Nanobody substitutions at the helix and strand of Rof

The surface this nanobody covers on Rof, a transcriptional antiterminator from Hydrogenovibrio, has two parts: a helix mixing acidic, hydrophobic and basic side chains, and a strand rich in charged residues. All structures and binding outcomes described here come from computational prediction, not from measurement.

Target sequence: MSISCHLYDQFEIAIMKHQQVKLSFHANKPDFVGHLKDLRTREGKEFVITESGDEICLDDVTDITVV

Starting nanobody: QVQLQESGGGLVQAGSSLRLACAATGSIFEIHSGGWYRQAPGKQRGMVAIITSSGRLYYADSVKGRFTISRDNAKNTVYLQMNSLKPEDTATYYCHALVATEEDGDYRYSLYWGQGTQVTVSS

Predicted starting complex, target first:
């Protein structure tokens, strides 16, 4: 299931405002805490790029909150 | 290479209107989301308005009801209509946008800043 428009807007805002965020994931994956830099598409899927350069597939994210 | 260029700033009297424009140029596909920030001397840069890719609008409390952000994707331009200007609105205004570029058959949405345009509102 792809990410909702509201959740996607939160990624855009977090990048534009340089907010520290917590990302929650499906299936017992540990939370991510940090800053987000870019968004990308790759083979029809959407990714957020962290400030450290890691790619996170948005399909894996269940929630984003500012911390 | 992508560049953002602001225009429309100037010196005006309190109560006047100005419209700022931010044009994106270079090898771009579109402005994905747009924003305006401002910085007065001795203060930190603060958000004024954001328009997201879905068209959702966000404003700082100090400008709500007076300023309107909009986007024209056919012109790769983001606008800020500023009405009922006050001396407190005096600042350098910066365009701040997520711009889509093509990279190896994919799209990358990266954040850019413009050089800034001065708005001065006298009483």
């Amino acid at each position: 299931m792809s990410i909702s428009c509201h959740l996607y807007d939160q990624f855009e805002i977090a990048i534009m405002k340089h907010q520290q965020v917590k990302l929650s994931f499906h299936a017992n994956k540990p939370d991510f805490v940090g800053h987000l830099k870019d968004l990308r598409t790759r083979e029809g899927k959407e990714f957020v790029i962290t400030e450290s350069g890691d790619e996170i597939c948005l399909d894996d994210v269940t929630d984003i909150t500012v911390v | 290479q992508v560049q953002l260029q602001e225009s429309g700033g100037g010196l005006v009297q309190a109560g006047s209107s100005l419209r700022l424009a931010c044009a994106a140029t270079g090898s771009i596909f579109e402005i994905h989301s747009g924003g305006w920030y401002r910085q007065a001397p001795g203060k930190q840069r603060g958000m004024v308005a954001i328009i997201t890719s879905s068209g959702r609008l966000y404003y700082a409390d100090s400008v709500k009801g007076r300023f309107t952000i909009s986007r024209d994707n056919a012109k790769n331009t983001v606008y800020l209509q500023m009405n009922s200007l006050k001396p407190e609105d005096t600042a350098t205004y910066y365009c701040h946008a997520l711009v889509a570029t093509e990279e190896d058959g994919d799209y990358r949405y990266s954040l850019y800043w413009g050089q800034g345009t001065q708005v001065t509102v006298s009483s």

Residues are numbered sequentially along each chain, not by an antibody scheme. At the start, the binder's CDR2 loop lies against Asp9, Glu12, Ile13, Met16 and Lys17 of the target helix. CDR3 also touches the helix and pairs with the backbone of the target strand at Leu39 and Thr41. Each round alters the best design so far, called the reference, and is compared with it.

1. What does Y58E do in CDR2, where Tyr58 rests on the target's Ile13? It is predicted to strengthen binding and enters the reference. Glu58 keeps the Ile13 contact and adds a salt bridge to the target's Lys17. That charge pair probably explains the gain, although packing also shifts elsewhere in CDR2.

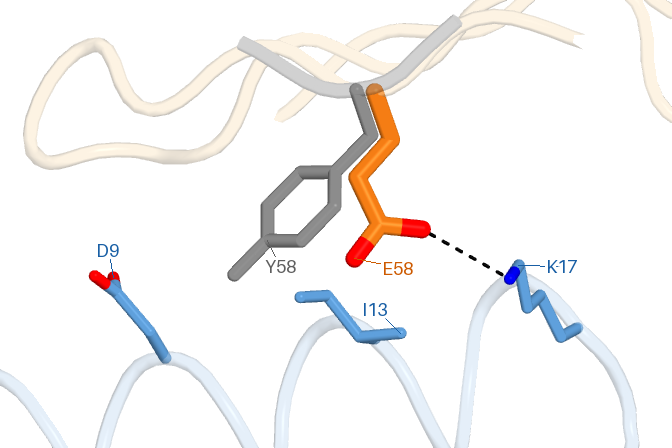
Y58E near the target's Asp9, Ile13 and Lys17, with the old side chain gray, the new one orange and target residues blue. The close-ups each come from a single predicted structure, whose polar contacts are dashed; the text counts only contacts that most of the models share.

2. How do S53T, E58N, Y107D and L111F fare together? In CDR2, Ser53 hydrogen-bonds to the target's Glu12 and Glu58 pairs with its Lys17; in CDR3, Tyr107 bonds to the target's Thr41 and Leu111 touches its Ile15. Predicted binding is greatly reduced, and the reference stands. Thr53 keeps its bonds and Phe111 packs more widely, but the Lys17 salt bridge and the bonds to Thr41 disappear. These losses are plausible causes, though no substitution can be blamed individually.

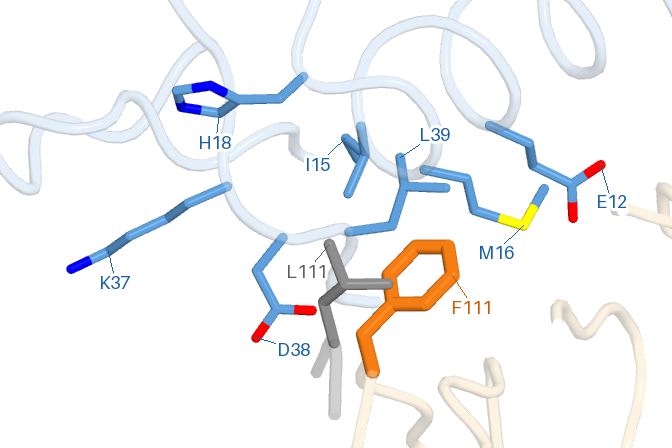
L111F with target residues including Ile15, Met16, Asp38 and Leu39.

3. What follows from G34R in CDR1, where Gly34 only grazes the target's Met16? The calculation disfavors it, so glycine stays. Arg34 makes little more contact, and while its CDR1 neighbors gain contacts with the helix, the binder's Tyr109 loses its packing against the target's Arg40 and Thr41. The added bulk may shift how the nanobody sits.

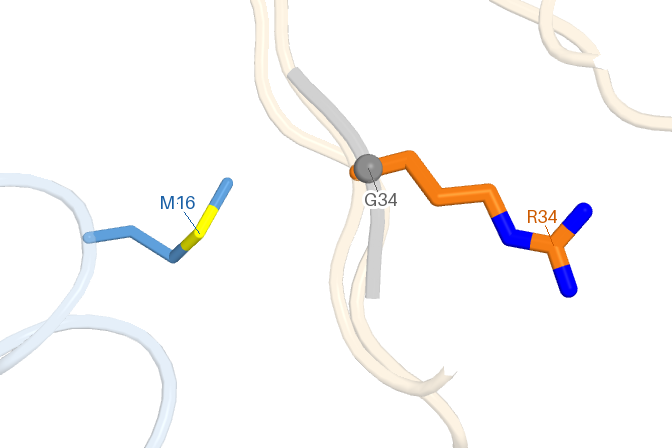
G34R beside the target's Met16.

4. How does Y109L affect CDR3, where Tyr109 pairs with the backbone of the target's Leu39 and lies across Leu39, Arg40 and Thr41? It is predicted to weaken binding and is dropped. Leu109 keeps the backbone bond but packs against Leu39 alone, and the binder's Tyr107 loses a hydrogen bond to Thr41. Leucine's shape may fit this stretch of strand poorly.

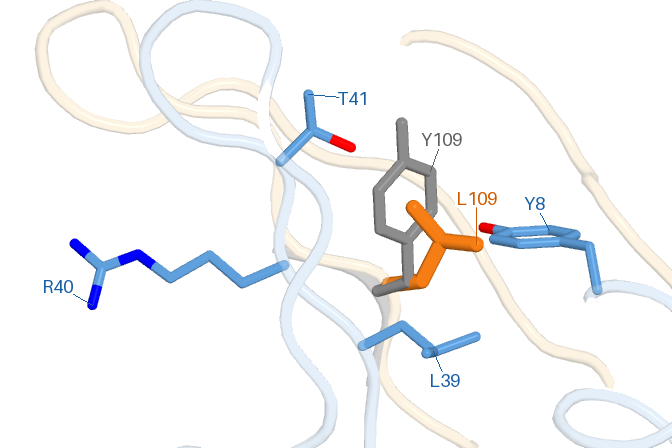
Y109L with the target's Tyr8, Leu39, Arg40 and Thr41.

5. What about Y109I, replacing the same tyrosine over the target's Leu39, Arg40 and Thr41? Predicted binding is improved, and the substitution is carried forward. Ile109 holds the backbone bond and packs against Leu39 and Arg40. Like leucine, it gives up Thr41, so that contact seems dispensable. Isoleucine branches close to the backbone, which favors an extended conformation and may suit the strand pairing.

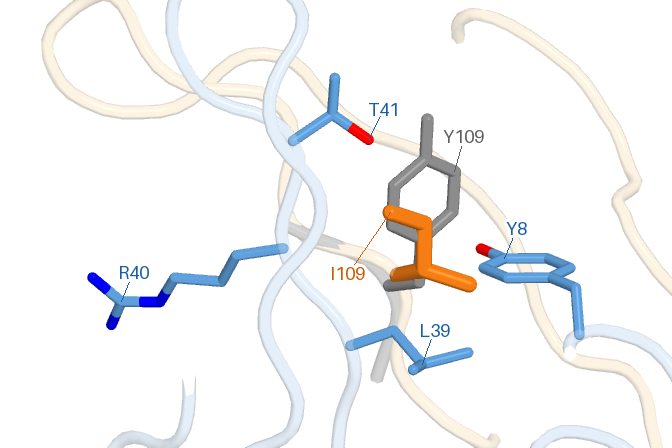
Y109I with the target's Tyr8, Leu39, Arg40 and Thr41.

6. Does L111K matter in CDR3, where Leu111 now only brushes the target's Ile15, Met16 and Asp38? It is predicted to be neutral, and leucine remains. Lys111 comes near Asp38 without forming a salt bridge, so one loose contact seems simply to replace another.

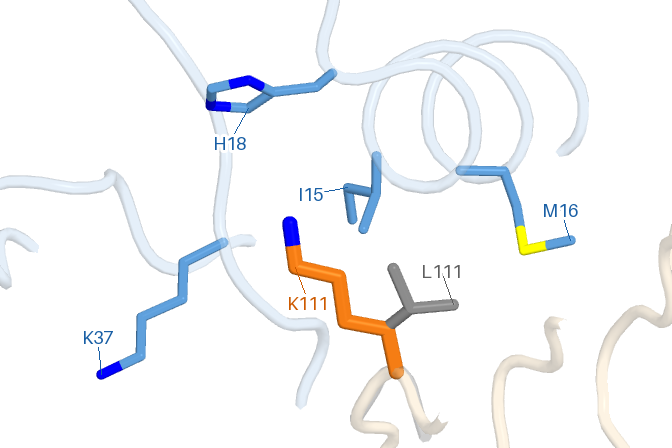
L111K near the target's Ile15, Met16, His18 and Lys37.

7. What comes of S33D in CDR1, where Ser33 lightly touches the target's Glu12 and Met16? Predicted binding is unchanged, as is the reference. Asp33 packs against both residues but brings its negative charge close to Glu12. The closer fit and the repulsion may cancel.

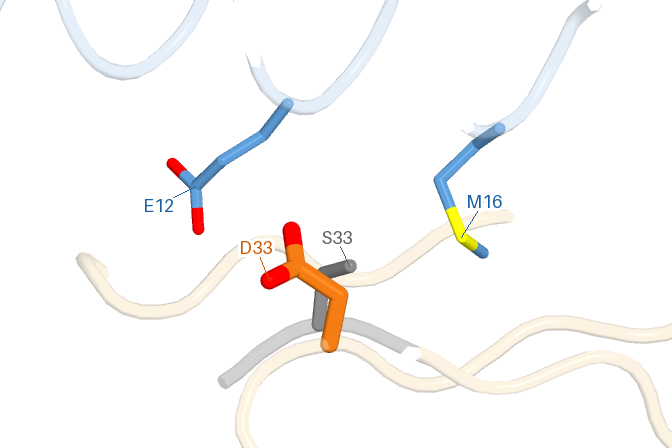
S33D beside the target's Glu12 and Met16.

8. How does D106N fare in CDR3, where Asp106 leans on the target's Arg42? The calculation neither favors nor disfavors it, and it is not kept. Asn106 makes the same contact. The aspartate has no salt bridge here, which may be why its charge is not missed.

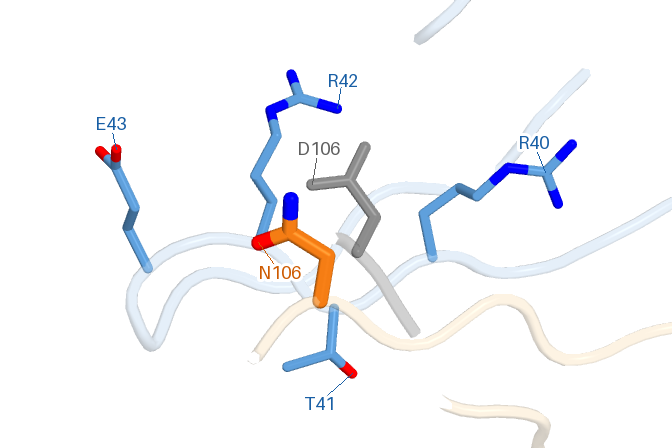
D106N with the target's Arg40, Thr41, Arg42 and Glu43.

9. What is the effect of L98H in CDR3, where Leu98 sits against Glu12, Ile15 and Met16 of the target helix? It is predicted to destabilize the complex, so leucine is retained. His98 touches the same residues, and the contacts alone do not explain the result. A polar ring may be less suited than leucine to this largely hydrophobic patch.

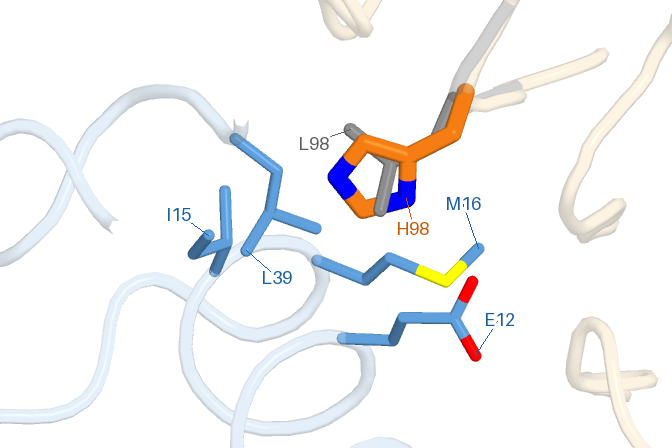
L98H among the target's Glu12, Ile15, Met16 and Leu39.

10. What happens when T52I, Y107D, R108K and S110T are combined? In CDR2, Thr52 hydrogen-bonds to the target's Asp9; in CDR3, Tyr107 pairs with the target's Thr41, while Arg108 and Ser110 bond to its Asp38. The set is predicted to be neutral and is left behind. The side-chain bonds to Asp9 and Asp38 vanish, but Ile52 packs along the helix, Lys108 against the target's Arg40 and Thr110 against Asp38, perhaps in compensation. Asp107 keeps the backbone bond to Thr41, so aspartate need not break the pairing lost in round 2.

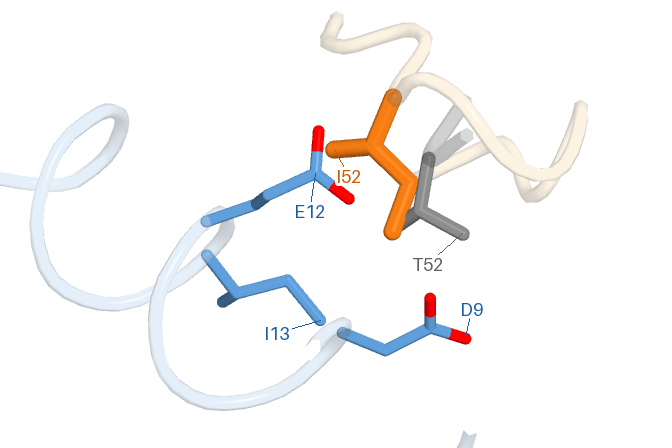
T52I with the target's Asp9, Glu12 and Ile13.

11. What does S53R do in CDR2, where Ser53 hydrogen-bonds to the target's Glu12 through both backbone and side chain? Predicted binding stays about the same, and serine is kept. Arg53 preserves the backbone bond but forms no salt bridge. The binder's Ser33 picks up a hydrogen bond to Glu12, possibly making up for the one lost.

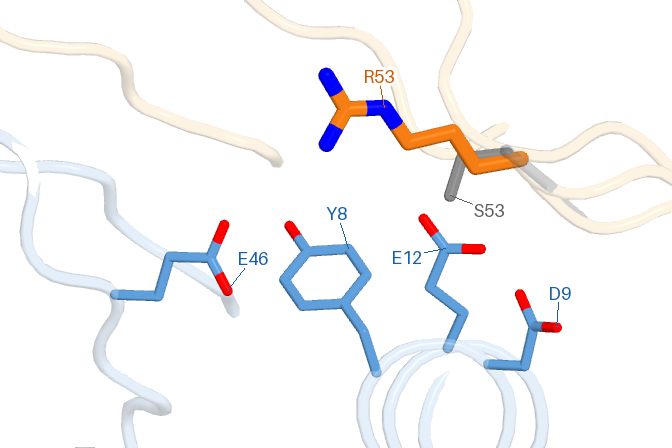
S53R near the target's Tyr8, Asp9, Glu12 and Glu46.

12. How is G35Y received in CDR1, where Gly35 scarcely reaches the target's Met16? The calculation shows no preference, so the reference holds. Tyr35 packs against the target's Met16 and Lys17, but the binder's framework residue Tyr37 loses its hydrogen bond to the Met16 backbone. The gain and the loss may balance.

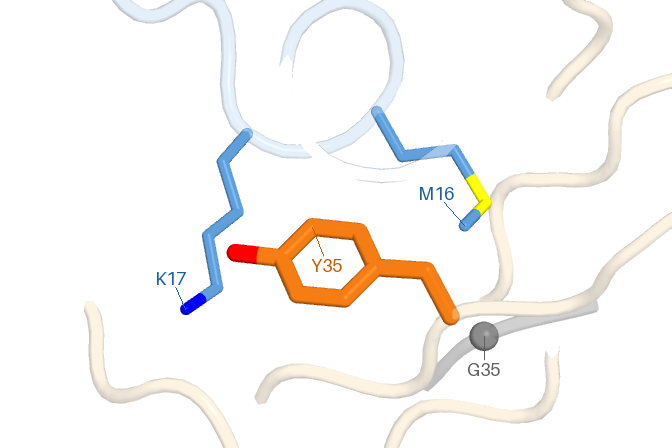
G35Y beside the target's Met16 and Lys17.

13. What results from Y107F in CDR3, where Tyr107 lies on the target's Thr41 and bonds to its backbone? It is predicted to be neutral and is not adopted. Phe107 reproduces both interactions, suggesting that the tyrosine hydroxyl adds little.

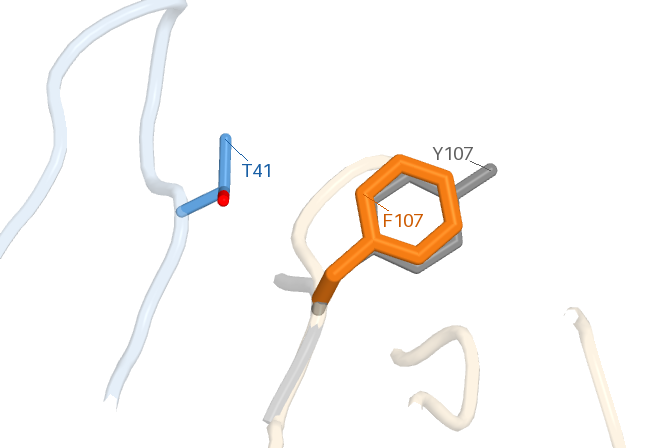
Y107F beside the target's Thr41.

14. What about R56N in CDR2, where Arg56 rests against the target's Asp9 and Ile13? Predicted binding is unchanged, and arginine stays. The shorter Asn56 leaves Ile13 and only skims Asp9, so the arginine's packing probably contributes little.

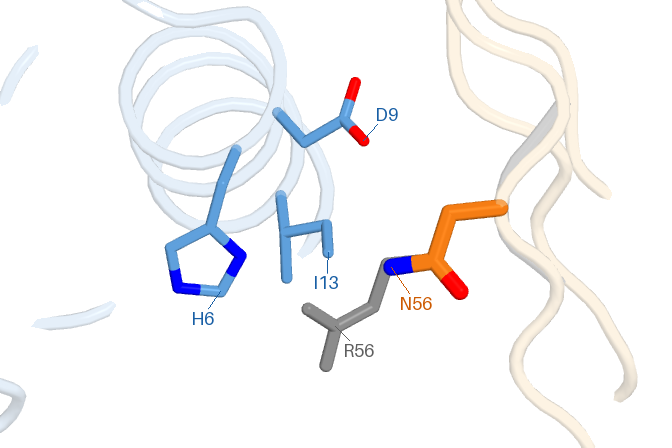
R56N near the target's His6, Asp9 and Ile13.

15. How do H32N, D106E, S110H and L111P fare together? His32 in CDR1 now only grazes the target's Tyr8 and Glu12. In CDR3, Asp106 touches the target's Arg42, Ser110 hydrogen-bonds to its Asp38, and Leu111 makes marginal contact. The combination is predicted to stabilize the complex and becomes the reference. Glu106 forms salt bridges with the target's Arg40 and Arg42, His110 both bonds to and packs against Asp38, and Pro111 settles on the target's Ile15, while Asn32 stays peripheral. Glutamate's longer reach is an appealing explanation, but its share cannot be separated from the others.

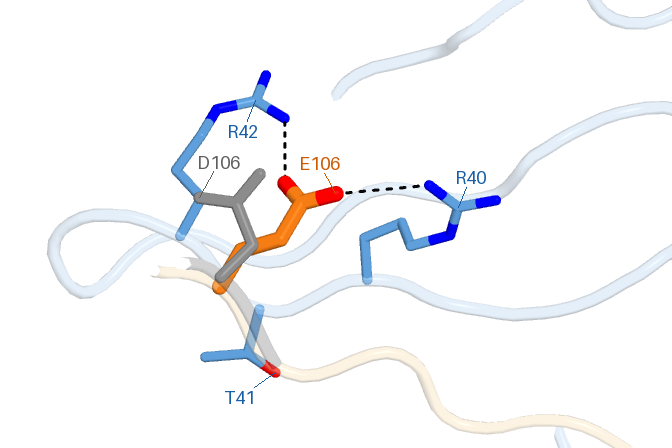
D106E with the target's Arg40, Thr41 and Arg42.

16. What is the joint effect of G34R, I50T, S53Y and R108M? On the target helix, the binder's Gly34 brushes Met16, its Ile50 covers Met16 and Lys17, and its Ser53 bonds to Glu12; on the target strand, the binder's Arg108 pairs with Asp38. The set is predicted to be strongly deleterious and is discarded. Thr50 hardly reaches Met16, Tyr53 trades the Glu12 bonds for contact with the target's Tyr8, and Met108 cannot form the salt bridge. Arg34, already disfavored alone, again makes little contact. Several of these changes may share the blame.

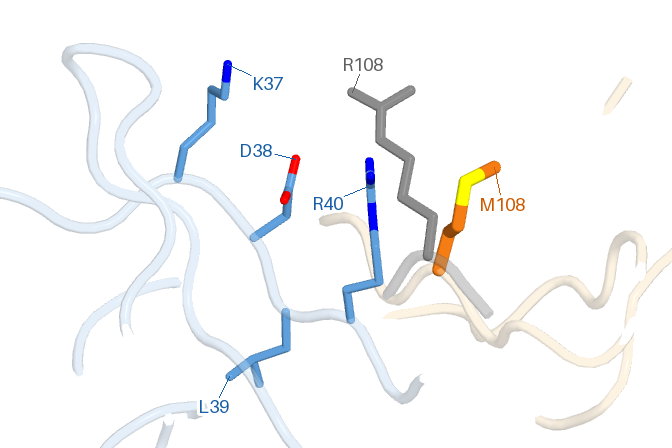
R108M with the target's Lys37, Asp38, Leu39 and Arg40.

17. What does H110K do in CDR3, where His110 touches and hydrogen-bonds to the target's Asp38? Predicted binding is about the same, so histidine remains. Lys110 lies against Asp38 without bonding to it. The binder's Arg108 loses its salt bridge to Asp38 but also escapes the like charge of the target's Lys37, which may soften the loss.

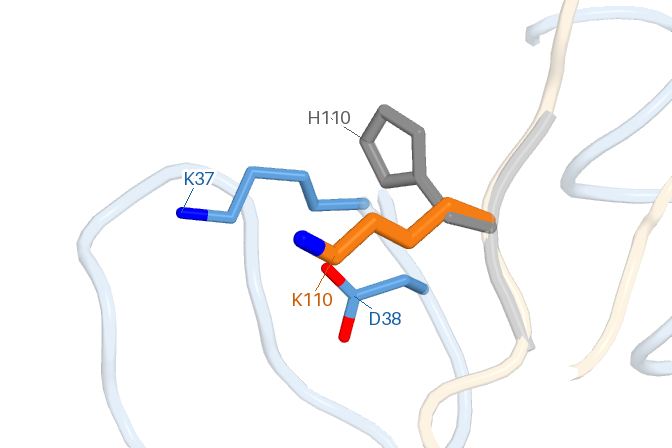
H110K beside the target's Lys37 and Asp38.

The best design overall is the one from round 15, carrying H32N, Y58E, D106E, Y109I, S110H and L111P. Its predicted binding is greatly improved over the start, and its interface is modelled with confidence.

Final nanobody: QVQLQESGGGLVQAGSSLRLACAATGSIFEINSGGWYRQAPGKQRGMVAIITSSGRLEYADSVKGRFTISRDNAKNTVYLQMNSLKPEDTATYYCHALVATEEDGEYRIHPYWGQGTQVTVSS

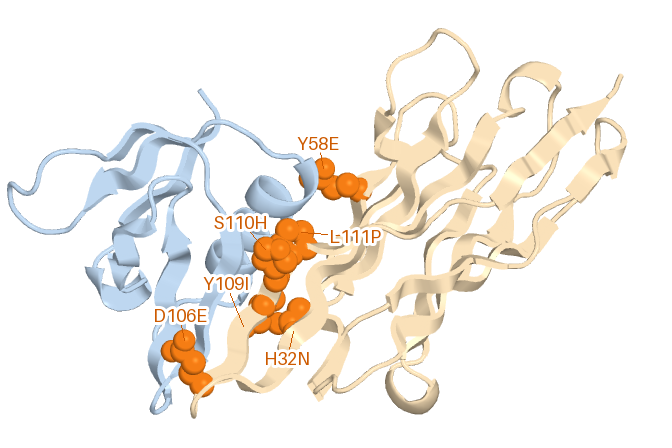
The final complex, with the target pale blue, the binder pale orange and side chains that differ from the start as orange spheres.

What, then, does this target want from a binder? At the helix, the predictions favor hydrophobic cover for the target's Met16, supplied by the binder's Ile50 and Leu98, with its Tyr37 and His96 hydrogen-bonding to the Met16 backbone. Small polar side chains at binder positions 33, 52, 53 and 54 bond to the target's Asp9 and Glu12, though some can be exchanged at no predicted cost. Glutamate is favored at binder position 58, opposite the target's Lys17.

At the strand, the predictions favor backbone pairing from binder positions 107 and 109 to the target's Thr41 and Leu39. Tyrosine and phenylalanine serve equally at 107, whereas 109 prefers isoleucine to tyrosine, and tyrosine to leucine. The binder's Glu106, His110 and Pro111, which meet the target's arginines, Asp38 and Ile15 respectively, are favored as a group along with Asn32.

The calculations argue against arginine at binder position 34, histidine at 98 and leucine at 109. They most strongly disfavor the combinations in rounds 2 and 16, which strip polar bonds and packing from the helix while also breaking bonds to the strand.